# Mutating a nanobody against a DUF1883 protein

The target is a DUF1883 domain-containing protein from Morganellaceae: MPSVSHVLTREYLESETTLSITCSHQTNVLVMDDENYAAFKNDEPYDWIGGFSSVFPVRITVSTPGYWNIVFSLPDTLSSSEFDYVINKR

The starting nanobody, numbered sequentially rather than by an antibody scheme: QVQLQESGGGLVQAGGSLRLTCALSERVSNIKMLGWFRQPPGKEREFVASLYVSTGRAHYTDSVKGRFTISRDNAENTLYLQMNSLKTEDTAVYYCAADLKVGPLDPLEVDYWGQGTQVTVSS

Co-folded model of the target and the binder:
Amino acid sequence: MPSVSHVLTREYLESETTLSITCSHQTNVLVMDDENYAAFKNDEPYDWIGGFSSVFPVRITVSTPGYWNIVFSLPDTLSSSEFDYVINKR
Amino acid sequence: QVQLQESGGGLVQAGGSLRLTCALSERVSNIKMLGWFRQPPGKEREFVASLYVSTGRAHYTDSVKGRFTISRDNAENTLYLQMNSLKTEDTAVYYCAADLKVGPLDPLEVDYWGQGTQVTVSS
Repeated sequence: MPSVSHVLTREYLESETTLSITCSHQTNVLVMDDENYAAFKNDEPYDWIGGFSSVFPVRITVSTPGYWNIVFSLPDTLSSSEFDYVINKR
Repeated sequence: QVQLQESGGGLVQAGGSLRLTCALSERVSNIKMLGWFRQPPGKEREFVASLYVSTGRAHYTDSVKGRFTISRDNAENTLYLQMNSLKTEDTAVYYCAADLKVGPLDPLEVDYWGQGTQVTVSS
């Protein structure tokens, strides 16, 4: 029942937008559409772009315009209030 | 409760192939994700590939797409990593991982790790 601890920001992205993402901690940095974000919240199989990173910035490119969910999946030992990130679009 | 044992590592020339095997000590119905990580010399453990147990859908890090294939034999309770067109940067200790949660494998939260098998790619 409890979902995975995460931080979310939802952004409209133009076609071929590259996100440059820097985080305060090693984490999963995931980009997904609304259908996959719903599956993520329901603990069902989902698709994502990105993954775990310990080296920043992470560069993620979306090729389809639309709303995208940028999800930072946090370990149990890290609260969302302790997590910071910066996103630059190109 | 579940033990993972990798095998199949070794020394291979660049351009060559290896197949890694991960034997699971027992069938565990609550495992949701299986995958492989690697630790290059002097670097942190990094994601290589994973698959959903329920669907078989696979995910790969960009540097191995088209060269590596993750697969599973449910009857033998075994996970595989077929590594083709090996490059010197693929040199690392490779670790099998199993997780009780769906989604990308987080090395800080993986439930079960194997012991590791060394892969060395010479030029």

All structures are computed, and whether a mutation helps, harms or preserves binding is a prediction rather than a measurement.

1. The binder is altered by R57T in CDR2 and V102P in CDR3, and its predicted grip stays about the same. T57 gives up the arginine's salt bridge and only grazes target D47, while P102 keeps the valine's contacts with target D43 and E44 and adds Y46. Either the loss and gain offset each other or neither matters much. The starting sequence remains the template, the best design so far, on which each variant is built.

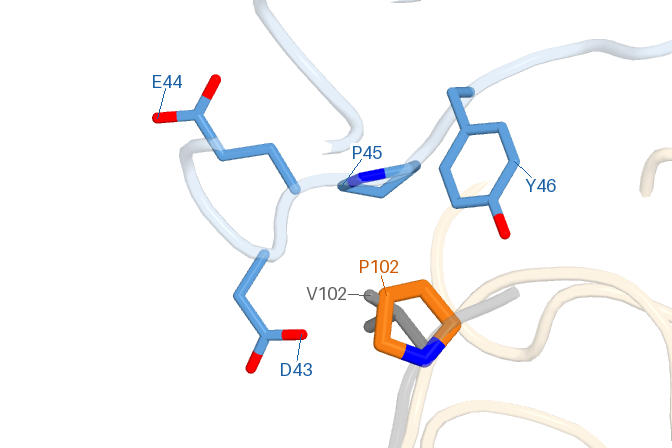
V102P beside target D43, E44, P45 and Y46, with the old side chain in gray, the new one in orange and the target in blue. Throughout, dashed lines are the polar contacts of just the one model drawn; the text follows the consensus of the predictions, so the two can differ.

2. In the variant with T55Q in CDR2 and G103R in CDR3, predicted recognition is poorer than in the template. T55 has no lasting contact in the template, and G103 just brushes target Y46 and W48. The variant cannot be placed reliably, so I can only suspect that an arginine is too large to sit beside those rings.

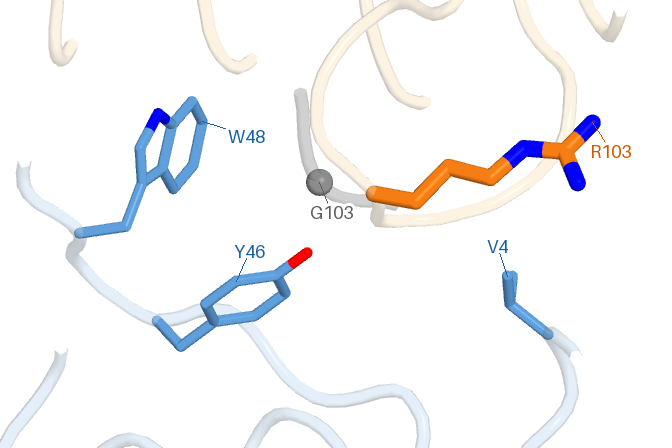
G103R with target V4, Y46 and W48.

3. The binder with Y52G in CDR2 and L108F in CDR3 is predicted to match the template, and neither mutation is kept. Glycine forfeits the tyrosine's packing against target P45 and W48 and its hydrogen bond to the Y46 backbone. F108, however, keeps the contact with target F52 and also reaches Q26. Binder H59 gains hydrogen bonds to target D47 and the W48 backbone, while several CDR3 contacts shift or lapse. The gains may be paying for the missing tyrosine.

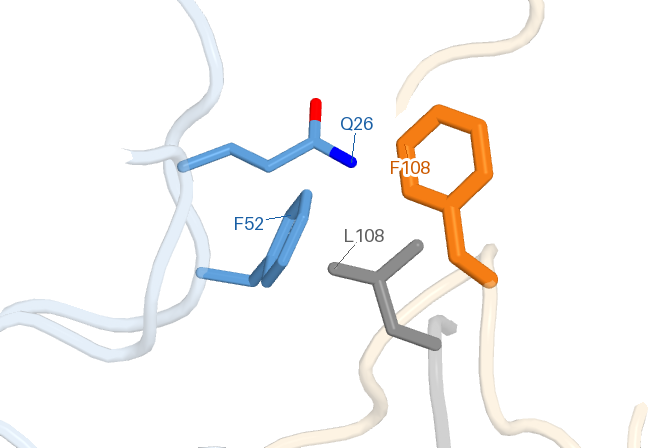
L108F with target Q26 and F52.

4. With D106N and L108F, both in CDR3, the binder is a stronger predicted hit and becomes the new template. N106 lies against target F52 as the aspartate did, but without the charge. F108 again spans target F52 and Q26, and binder H59 again bonds to target D47, this time with binder Y52 in place. A neutral amide and an aromatic ring both plausibly suit the surroundings of a phenylalanine, though their contributions cannot be separated.

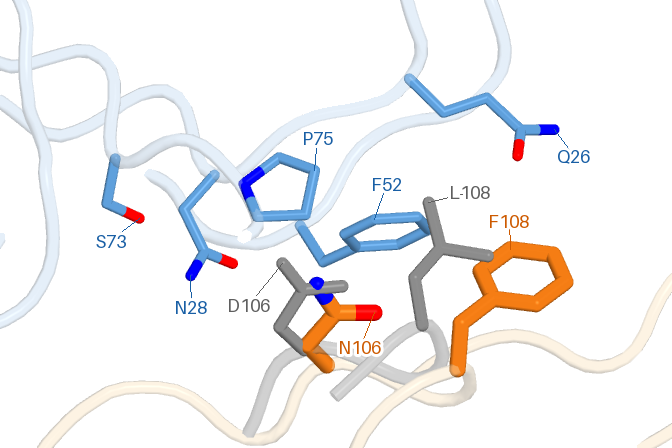
L108F and D106N with target Q26, N28, F52, S73 and P75.

5. P104E and F108Y, applied to CDR3, yield a looser predicted binder. P104 rests on target N28, L30, Y46 and W48; the glutamate trades Y46 for G51 and brings a charge to a largely hydrophobic patch. Y108 holds on to target F52 but loses Q26. Either change could account for the decline.

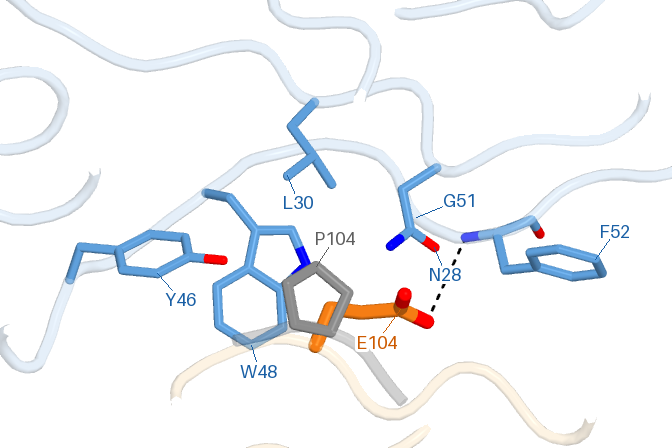
P104E with target N28, L30, Y46, W48, G51 and F52.

6. The binder is altered by Y52V and F108L, and its predicted grip loosens sharply. In the template, Y52 lies against target P45, Y46 and W48, and F108 against Q26 and F52. No dependable pose emerges for the variant. Removing both rings at once may leave nothing to compensate for either.

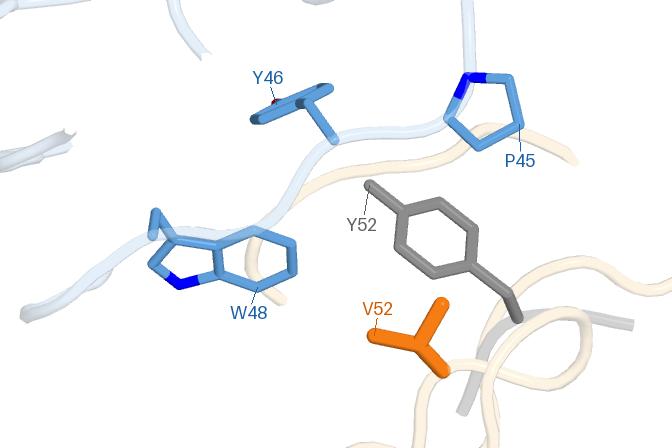
Y52V with target P45, Y46 and W48.

7. In the variant with S54V in CDR2 and L100T in CDR3, predicted recognition about equals the template's, so the template stays. S54 only skims target P45, and the valine has no persistent contact. Position 100 stays off the target as either leucine or threonine. Both positions look peripheral.

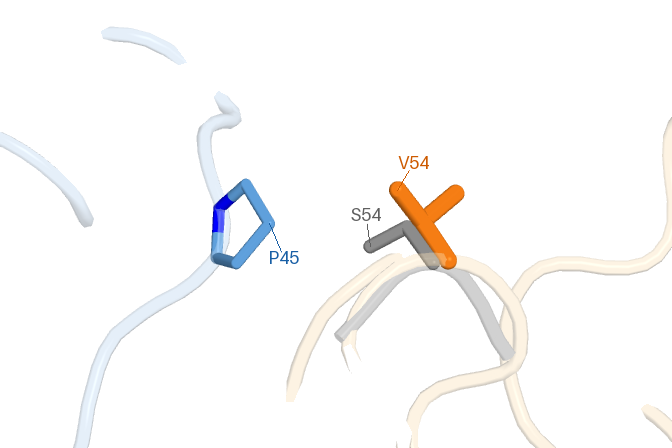
S54V with target P45.

8. The binder with Y52A and F108K is predicted to underperform the template. Again the binding pose is uncertain. Alanine cannot cover target P45, Y46 and W48 as tyrosine does, and lysine puts a flexible, charged chain where a ring met target F52. As in variant 6, I suspect the double loss of aromatic surface.

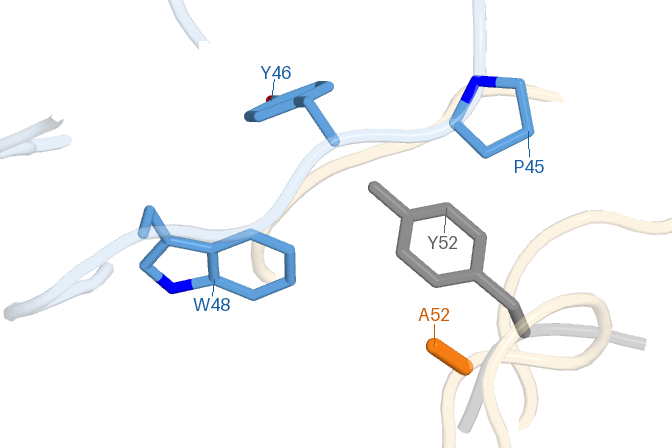
Y52A with target P45, Y46 and W48.

9. With V53T in CDR2 and V102L and P104A in CDR3, the binder is a stronger predicted hit, and all three enter the template. Position 53 has no regular contact before or after. L102 extends over target D43, E44 and P45, whereas the template's valine reaches only D43. A104 still sits on target L30 and W48, and its backbone now hydrogen-bonds to target N28 and Y46. Unlike proline, alanine has a backbone NH to donate, and it is small and nonpolar, which may suit this patch. Binder H59 also settles against target D47. No single mutation can take the credit.

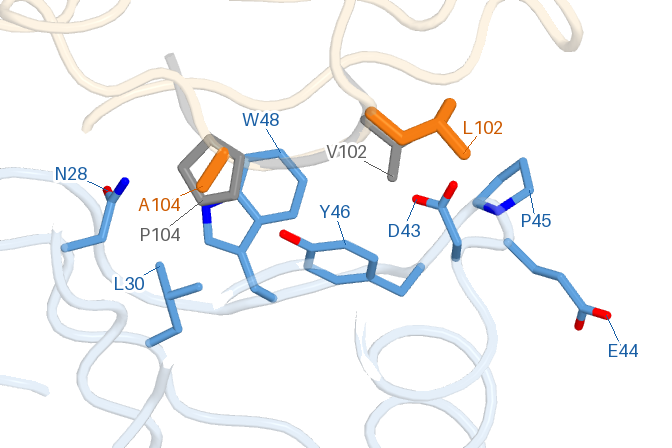
P104A and V102L with target N28, L30, D43, E44, P45, Y46 and W48.

10. A104P and L105M, applied to CDR3, yield a looser predicted binder. The restored proline touches target N28, L30, Y46 and W48, but both backbone hydrogen bonds disappear. L105 brushes target N28 and F52, and methionine brushes only F52. Binder T55 gains target P45, while binder L102 loses it and H59 stops packing against target D47. This supports a role for the bonds at 104, although the methionine may contribute too.

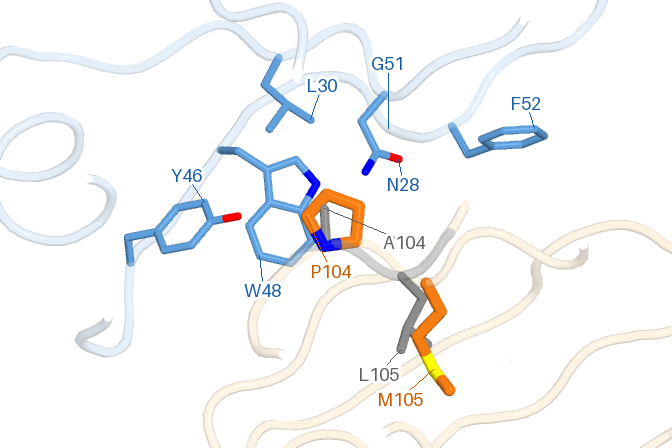
A104P and L105M with target N28, L30, Y46, W48, G51 and F52.

11. The binder is altered by G103N and E109L in CDR3, and its predicted grip is much weakened. In the template, G103 lies close to target Y46 and W48, and E109 rests on target P75. The variant has no trustworthy pose to inspect. As in variant 2, position 103 may lack room for a side chain or need glycine's backbone freedom, but losing the glutamate could also matter.

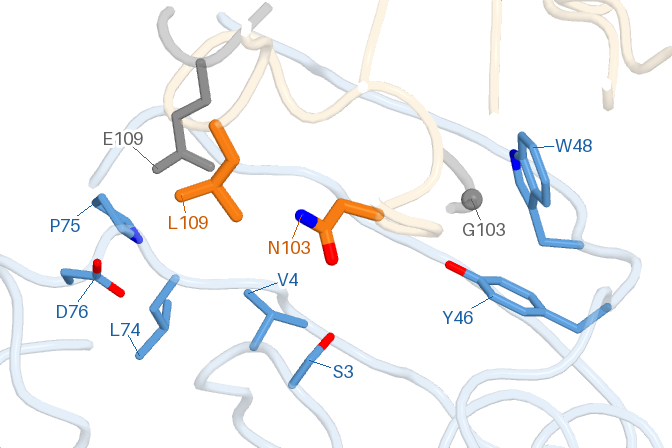
G103N and E109L with target S3, V4, Y46, W48, L74, P75 and D76.

12. In the variant with P107Y and F108L, both in CDR3, predicted recognition is poorer than in the template. Y107 meets target F52 just as proline did, and L108 keeps both Q26 and F52, so the contacts do not explain the result. Proline's rigidity or the broad face of F108 may be what is missing.

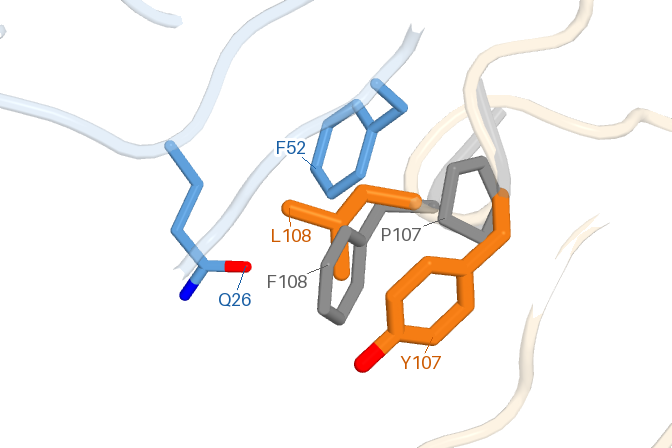
F108L and P107Y with target Q26 and F52.

13. The binder with Y52T and P107L is predicted to fall far short of the template. T52 loses the tyrosine's hold on target P45, Y46 and W48, including the hydrogen bond, while L107 stays on target F52. Binder R57 also loses a hydrogen bond to the target's P45 backbone, and H59 no longer packs against target D47. A new bond from the binder's framework E44 to target Q26 does not make up for this. CDR2 appears to loosen, and losing the proline may add to the cost.

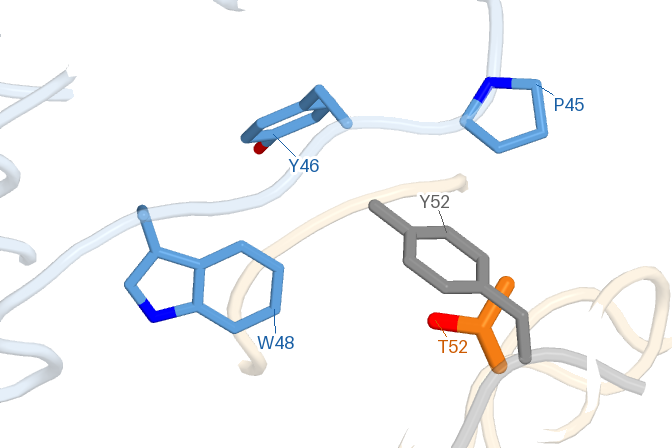
Y52T with target P45, Y46 and W48.

14. With L102F and F108Q, the binder is a much weaker predicted hit. F102 covers target D43, E44 and P45 just as leucine does, but Q108 leaves target Q26 and F52 for P75. Binder E109 gains a hydrogen bond to the backbone of target D76, at the price of bringing two negative charges together. Binder R57 and H59 lose the same contacts as in variant 13. Losing the ring against target F52 seems the likelier cause, though it is not tested alone.

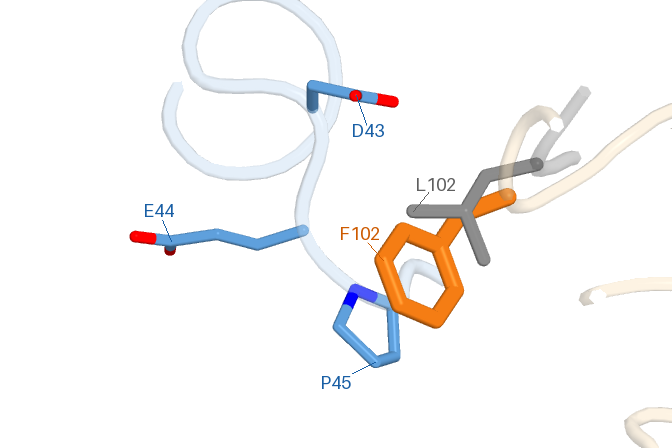
L102F with target D43, E44 and P45.

15. T55R, G103V and N106R together yield a far looser predicted binder. In the template, T55 grazes target P45, G103 grazes Y46 and W48, and N106 lies against F52. All three side chains grow, two become charged, and the binder can no longer be positioned with confidence. The recurring replacement of G103 makes it my main suspect, without clearing either arginine.

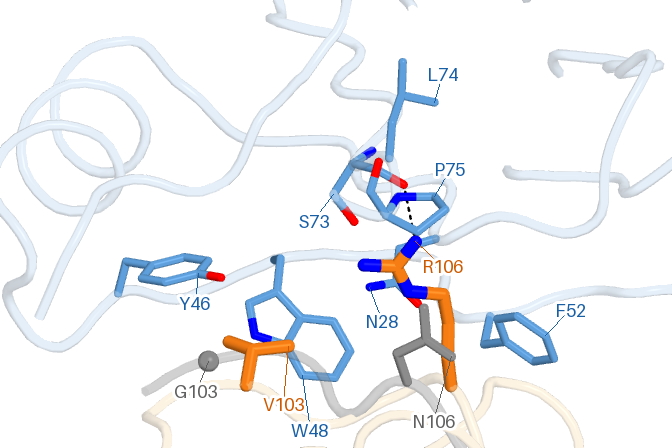
N106R and G103V with target N28, Y46, W48, F52, S73, L74 and P75.

16. The binder is altered by V28D in CDR1 and L105F in CDR3. Its predicted grip tightens, and both mutations are kept. Binder position 28 has no stable contact as valine or aspartate. L105 only brushes target N28 and F52, whereas F105 hydrogen-bonds to target N28 through its backbone, and binder T55 now rests on target P45. The new ring shows no packing of its own, so any benefit may come through the loop's shape; an indirect effect of V28D is also possible.

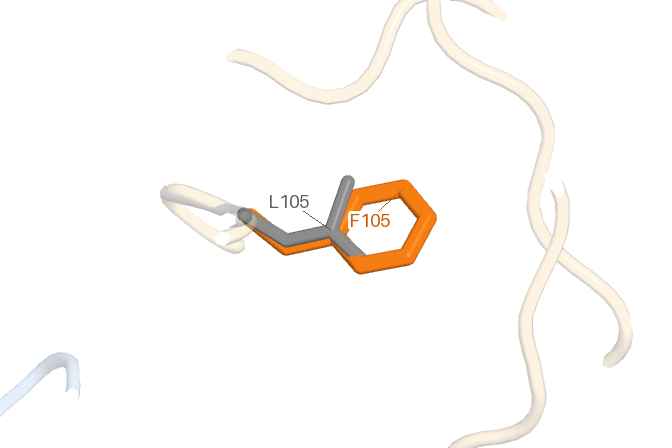
L105F, with no target residue near enough to be drawn.

Variant 16 is the best design overall. It carries V28D, V53T, V102L, P104A, L105F, D106N and L108F, and is predicted to bind far better than the starting nanobody, with moderate confidence in the modelled interface.

Its sequence is: QVQLQESGGGLVQAGGSLRLTCALSERDSNIKMLGWFRQPPGKEREFVASLYTSTGRAHYTDSVKGRFTISRDNAENTLYLQMNSLKTEDTAVYYCAADLKLGAFNPFEVDYWGQGTQVTVSS

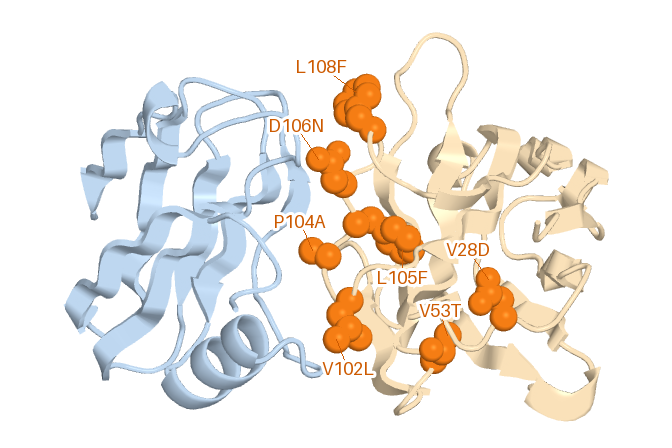
The final complex, with the target in pale blue, the binder in pale orange and the side chains that differ from the start as orange spheres.

The predictions favor a binder that covers two aromatic patches on this target, although every mutation was tried in company and each preference is an inference. Around target P45, Y46 and W48, they favor tyrosine at binder position 52, whose removal is tolerated only when offset, apparently, by L108F. Binder R57 and H59 supply polar partners for target D47, though the salt bridge looks dispensable. In CDR3, the predictions favor leucine at 102 along target D43 to P45, glycine at 103, and a small residue with a free backbone NH at 104, over target L30 and W48. In the final model, the backbones of binder A104 and F105 bond to target Y46 and N28, respectively.

Around target F52, the favored binder residues are a neutral asparagine at 106, proline at 107 and phenylalanine at 108, which also reaches target Q26. Binder E109 sits at the edge, against target P75 and D76. The changes to avoid, going by the predictions, are any side chain at 103, proline or glutamate at 104, and replacing P107 or F108, particularly when Y52 is lost as well.